User: What surface of L-rhamnose mutarotase does this nanobody cover?

Target: MVQRYGMLIRLRPERREEYLRLHAAVWPAVERTLREANIRNFSIFLHDDLLFGYYEYVGEDHDADQARIAADPETQRWWKLTDPCQESLSPREGGAWWTPMEEVWHLAPESLVDEEAP

Starting nanobody: EVQLLESGGGEVQPGGSLRLSCAASGFTGPFAFMSWYRQAPGKQREWVSTIRVTGRANYAESVKGRFTISRDNAKNTLYLQMSSLRAEDTAVYYCATSSGFTSYNDESGFKYWGQGTLVTVKP

The two are predicted to dock like this:
Amino acid sequence: MVQRYGMLIRLRPERREEYLRLHAAVWPAVERTLREANIRNFSIFLHDDLLFGYYEYVGEDHDADQARIAADPETQRWWKLTDPCQESLSPREGGAWWTPMEEVWHLAPESLVDEEAP
Amino acid sequence: EVQLLESGGGEVQPGGSLRLSCAASGFTGPFAFMSWYRQAPGKQREWVSTIRVTGRANYAESVKGRFTISRDNAKNTLYLQMSSLRAEDTAVYYCATSSGFTSYNDESGFKYWGQGTLVTVKP
Repeated sequence: MVQRYGMLIRLRPERREEYLRLHAAVWPAVERTLREANIRNFSIFLHDDLLFGYYEYVGEDHDADQARIAADPETQRWWKLTDPCQESLSPREGGAWWTPMEEVWHLAPESLVDEEAP
Repeated sequence: EVQLLESGGGEVQPGGSLRLSCAASGFTGPFAFMSWYRQAPGKQREWVSTIRVTGRANYAESVKGRFTISRDNAKNTLYLQMSSLRAEDTAVYYCATSSGFTSYNDESGFKYWGQGTLVTVKP
């Protein structure tokens, strides 16, 4: 079953060009780790100072797959470059780095309808 | 089962120092971030500091320059070095963490919490 995740973080304005440059050529090892962690269709959108992330998760244990991402040395090196460009929306709590969003509506893909017709 | 266990609390005089530790067990990988919170009697729990797996740290304004957060990713252990302690630092200190960089946990964004360790700064 596909699970969908939406999340927000602030882009520091003084680091905008660096952030965009980094994401024009994301490291292959980082992309591989995300795919191996069952992440699909991961997009990051930017409006003003807000980054909106969206991905689909096709695995069975999201917490375990998140831990696998965090353990990857290449991903940690990548985050050392992106972390200074980003700022949590909830600095008072120091909570989740990206702020999770509630999904309020979803239109199912047509391919799921076709699977029921022999 | 994931467990977080704080230690290092105690009584100190104003201006004193303490070092808190939080050992994590039941989780094989490093957490994407780990945090310290504190709660004084009759007050709401407040954020103290967070450190990410990358080593980048942030602090509440009330503790900047006096507290230093650190972590040992290989041991899955979180530390808080407290110095120049004041009476207002008296609280139960809690370790908290999430499993991922985009945690869909409870409302606080943290899935795992320790039981706390008491720090008392006596006049």

Model: It covers a helical stretch, a neighbouring tryptophan-bearing loop and a little of the strands. All structures and effects here are computed predictions, with no laboratory measurement behind them. Numbering is sequential along each chain, not by an antibody scheme.

User: Rate K111H in the nanobody: helps, hurts, or neutral?

Model: K111 in CDR3 forms a salt bridge with target D63. The substitution is predicted to hurt. Histidine still hydrogen-bonds to D63 and rests against it, but is mostly uncharged, so the lost charge pairing probably matters.

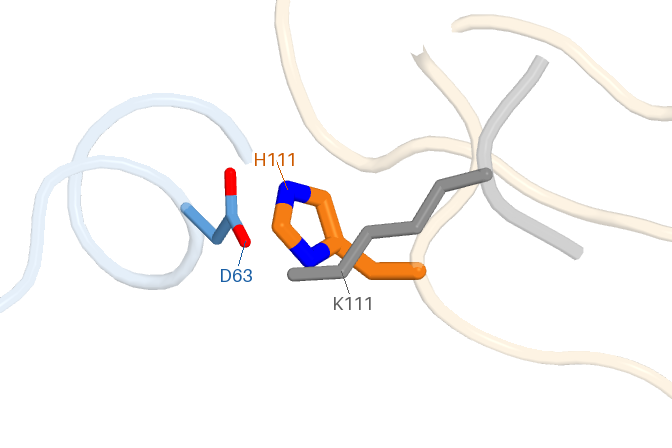
K111H beside target D63, with the old side chain gray, the new one orange and target residues blue. Throughout, dashed lines are the polar contacts of just the one model drawn; only those that persist from model to model count as bonds in the text.

User: Identify the impact of R52W+V53F on binding strength.

Model: In CDR2, R52 pairs with target D83 and lies against W97, while V53 touches target Q76 and W79. Predicted strength falls sharply. No reliable pose emerges, though lost charge and added bulk are plausible causes.

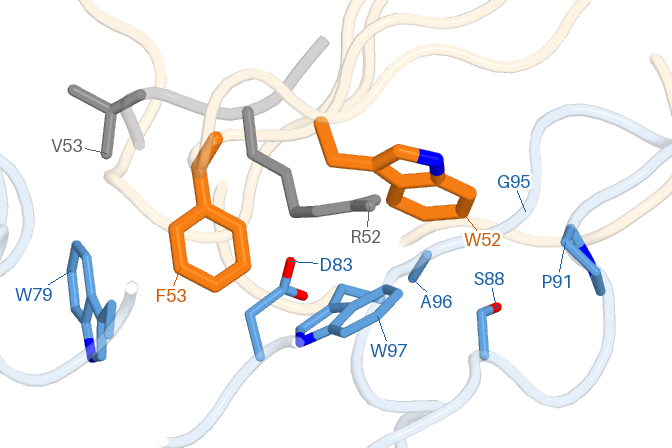
R52W+V53F near target W79, D83 and W97.

User: Does F27L+V53T+G109I leave affinity intact?

Model: F27 in CDR1 touches target A67, V53 meets target Q76 and W79, and G109 in CDR3 has no consistent partner. No, predicted affinity drops steeply. The binder's placement is uncertain, and no single substitution can be blamed.

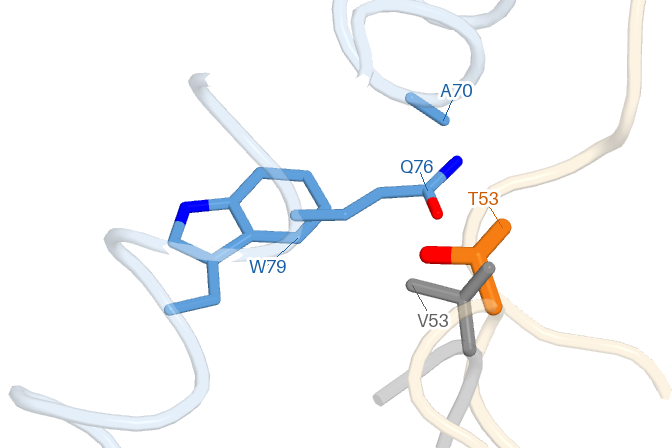
V53T near target A70, Q76 and W79.

User: What consequence does F101S+G109L+K111E have for binding?

Model: F101 in CDR3 nestles among target Q66, I69, W79 and W98, G109 makes no lasting contact, and K111 pairs with target D63. Modelled binding becomes much weaker, without a dependable pose. Losing the ring and placing an acid near D63 could both contribute.

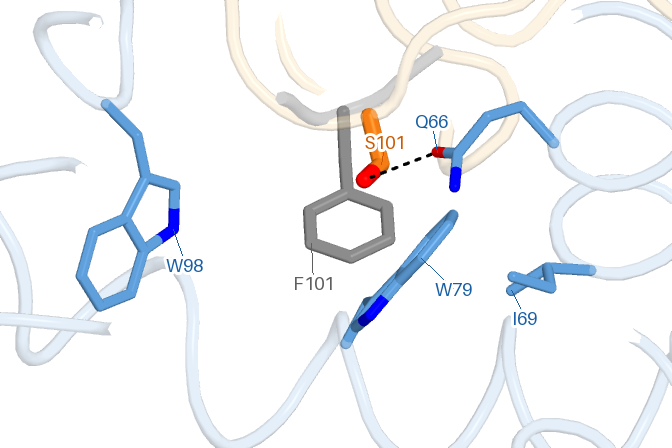
F101S among target Q66, I69, W79 and W98.

User: How does V53L+K111Y rate?

Model: V53 rests on target Q76 and W79, and K111 bridges to target D63. The pair hurts badly in the prediction. Its contacts are unresolved, but tyrosine cannot keep the salt bridge, and leucine may fit valine's place poorly.

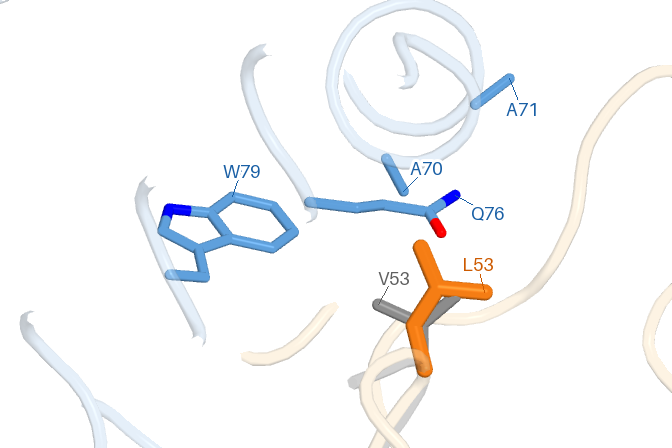
V53L, overlaid on the earlier pose, near target A70, A71, Q76 and W79.

User: How does R52W+S103L affect binding strength?

Model: R52 engages target D83 and W97, while S103 in CDR3 only grazes target P100. Computed strength decreases. There is no trustworthy pose, although the missing arginine salt bridge is again a suspect.

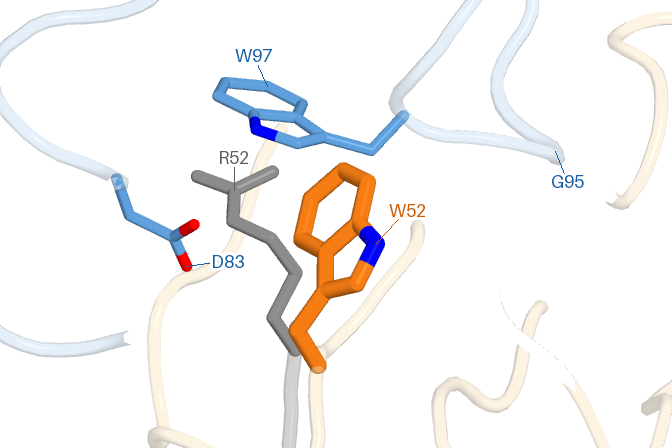
R52W near target D83, G95 and W97.

User: Is affinity intact after S99E?

Model: S99 in CDR3 touches and hydrogen-bonds to target D63. No, predicted affinity drops greatly. The binder cannot be placed with confidence, but repulsion between glutamate and D63 is a likely cause.

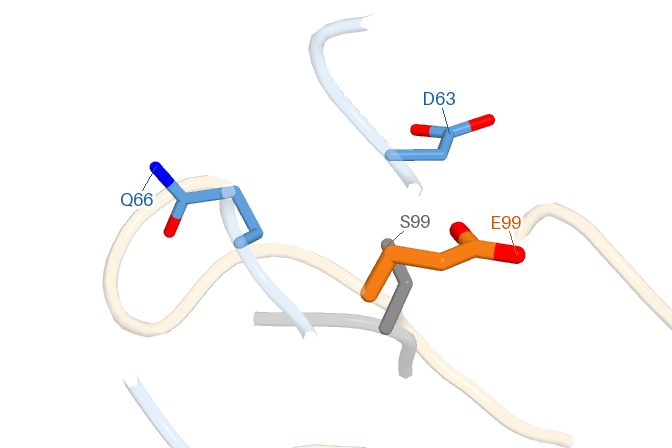
S99E near target D63 and Q66.

User: What does T50P+R52L do to binding?

Model: T50 in CDR2 hydrogen-bonds to the backbone of target G94, and R52 contacts target D83 and W97. Binding is expected to weaken. Proline still touches G94 and leucine W97, but the hydrogen bond and salt bridge vanish, suggesting that packing alone does not replace them.

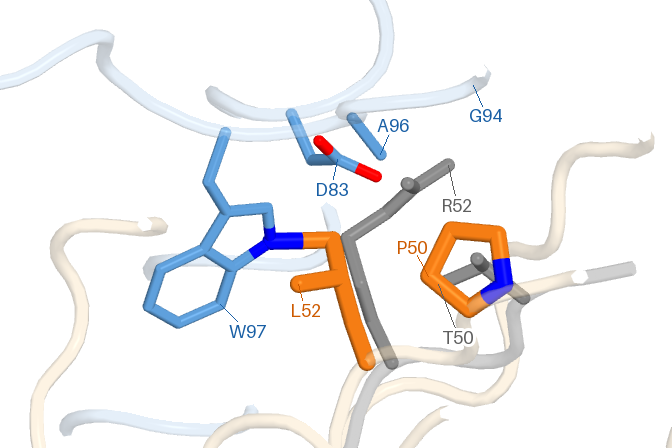
T50P+R52L near target D83, G94, A96 and W97.

User: Does S99F help, hurt, or do neither?

Model: S99 offers its hydroxyl to target D63. The substitution is predicted to help, and this variant becomes the current lead. Phenylalanine lies against D63 without the hydrogen bond, while binder F101 and F110 lose touch with target Q66 and G94, respectively. A broad, uncharged ring may cover this spot better than serine while avoiding glutamate's repulsion.

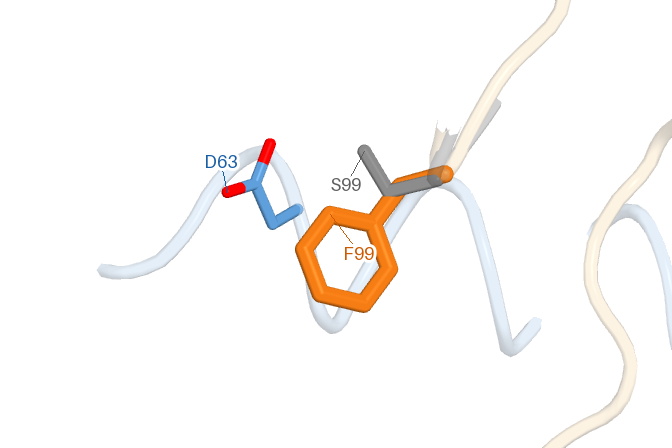
S99F beside target D63.

User: Identify the impact of S35Y+G100N+F101R on the current lead.

Model: Binder S35 and G100 just brush target G94 and Q66, respectively. F101 now touches target W79, W97 and W98, with a backbone hydrogen bond to W98. Predicted strength is about the same, so the current lead stays. In a shifted pose, Y35 remains marginal, N100 meets Q66, and R101 keeps W79, W97 and the backbone bond while pairing with target D83. Lost hydrogen bonds, from binder R56 to D83 and binder T102 to target Y55, may offset the gains.

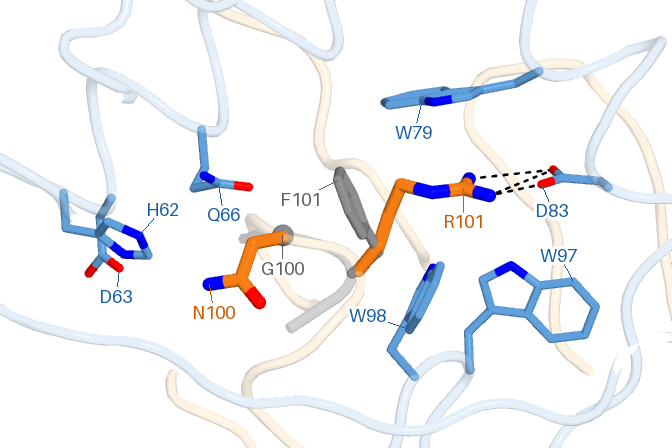
G100N+F101R near target Q66, W79, D83, W97 and W98.

User: Does F101Y alone preserve affinity?

Model: F101 sits against those same three target tryptophans. No, computed affinity drops. Tyrosine keeps these contacts and adds a hydrogen bond to target D83, so the contacts do not explain the loss.

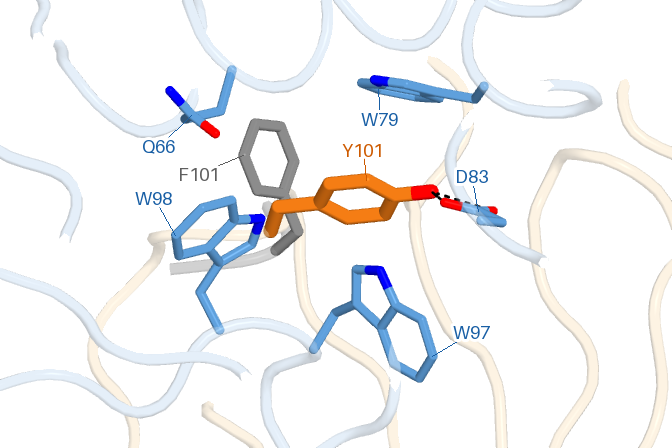
F101Y near target W79, D83, W97 and W98.

User: What consequence does P30T+F110S have?

Model: P30 in CDR1 touches target A71, and F110 in CDR3 touches target G95. Predicted binding becomes much stronger, making this the current lead. T30 lies against target A70 and A71 and forms a backbone hydrogen bond with A67, while S110 has no stable partner. Binder T102 trades its bond to target Y55 for packing against W98 and P100, and binder F27 leaves A67. Unlike proline, threonine has a backbone NH and more freedom, which may let CDR1 settle onto the helix.

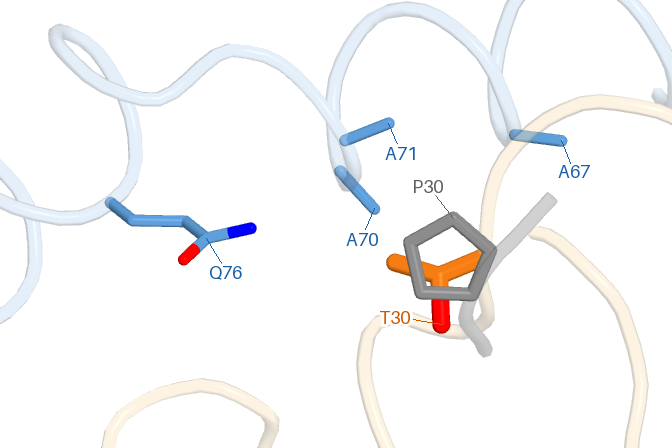
P30T near target A67, A70, A71 and Q76.

User: Rate the reversal, S110F.

Model: S110 has no regular contact with the target. The predicted effect is roughly neutral, so the current lead keeps serine. Phenylalanine regains target G95 to no evident benefit, pointing to P30T as the source of the preceding gain.

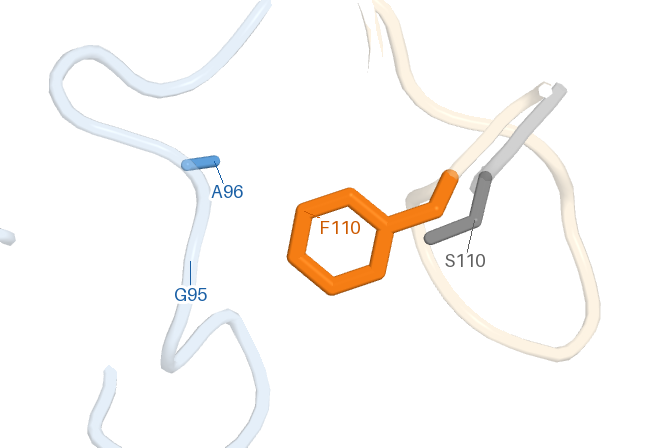
S110F near target G95 and A96.

User: What is the impact of R52Q+F99R+T102D on binding strength?

Model: R52 holds target D83 and W97, F99 covers target D63 and A67, and T102 meets target W98 and P100. Modelled strength decreases sharply, leaving no convincing pose. Disturbing a salt bridge and two packing sites together may be responsible.

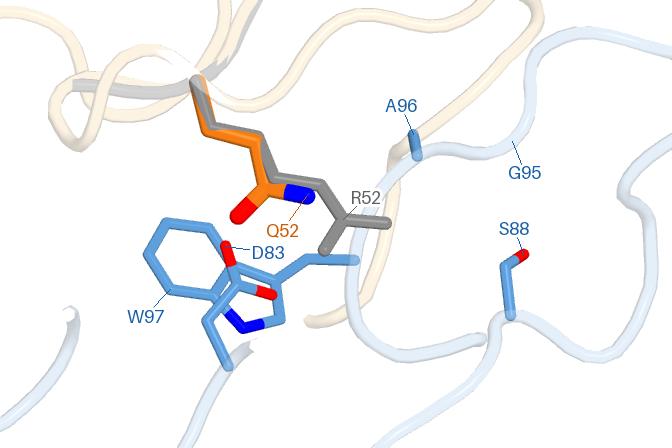
R52Q, overlaid on the earlier pose, near target D83, G95 and W97.

User: Does G100S+F101Y+S110F leave affinity intact?

Model: G100 skims target Q66, F101 touches target M7, W97 and W98, and S110 lacks a steady partner. Predicted affinity actually increases, and this becomes the current lead. The pose shifts: S100 hydrogen-bonds to Q66, Y101 lies against target W79 and W97 and hydrogen-bonds to D83, and F110 makes no consistent contact. Binder F33 gains W97, while binder T54 loses its bond to D83. Since F101Y alone was unfavorable earlier, tyrosine may depend on its surroundings, but no substitution can take sole credit.

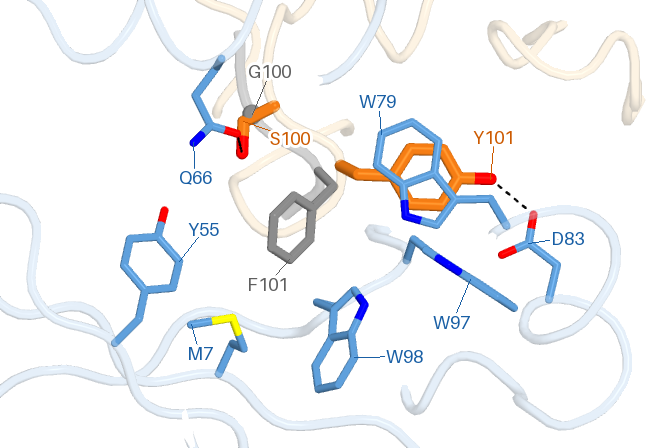
G100S+F101Y near target Q66, W79, D83, W97 and W98.

User: Which variant ranks highest overall?

Model: The one carrying P30T+S99F+G100S+F101Y, with F110 restored. It has a confidently modelled interface and is predicted to bind far better than the start.

Its sequence: EVQLLESGGGEVQPGGSLRLSCAASGFTGTFAFMSWYRQAPGKQREWVSTIRVTGRANYAESVKGRFTISRDNAKNTLYLQMSSLRAEDTAVYYCATSFSYTSYNDESGFKYWGQGTLVTVKP

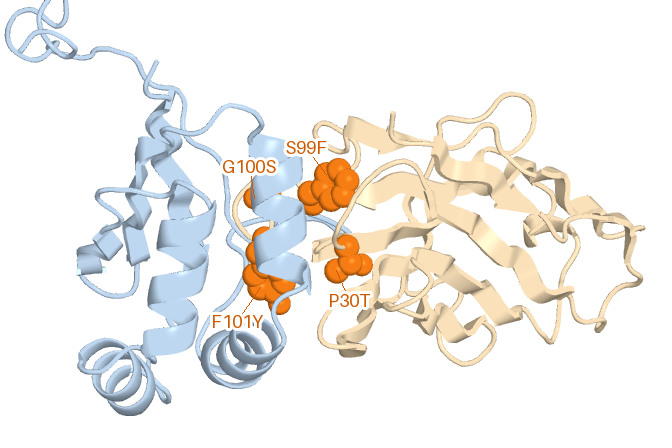
The final complex, with the target pale blue, the binder pale orange and side chains differing from the start as orange spheres.

User: What does this target want from a binder?

Model: Along the target's helices, the predictions favor threonine at binder position 30 against A67, A70 and A71, and an uncharged ring at 99 and lysine at 111 beside D63. Around target W79, D83 and W97, they favor side chains combining packing with polar bonding: arginine at 52, and a large residue at 101, where tyrosine features in an improvement only alongside S100 and other changes. Binder V53, T54 and T102 supply compact packing, while position 110 accepts serine or phenylalanine.

The predictions disfavor proline at 30, glutamate at 99 and loss of the positive charge at 111. Every variant replacing R52 or V53 also ranks lower, although neither is ever changed alone.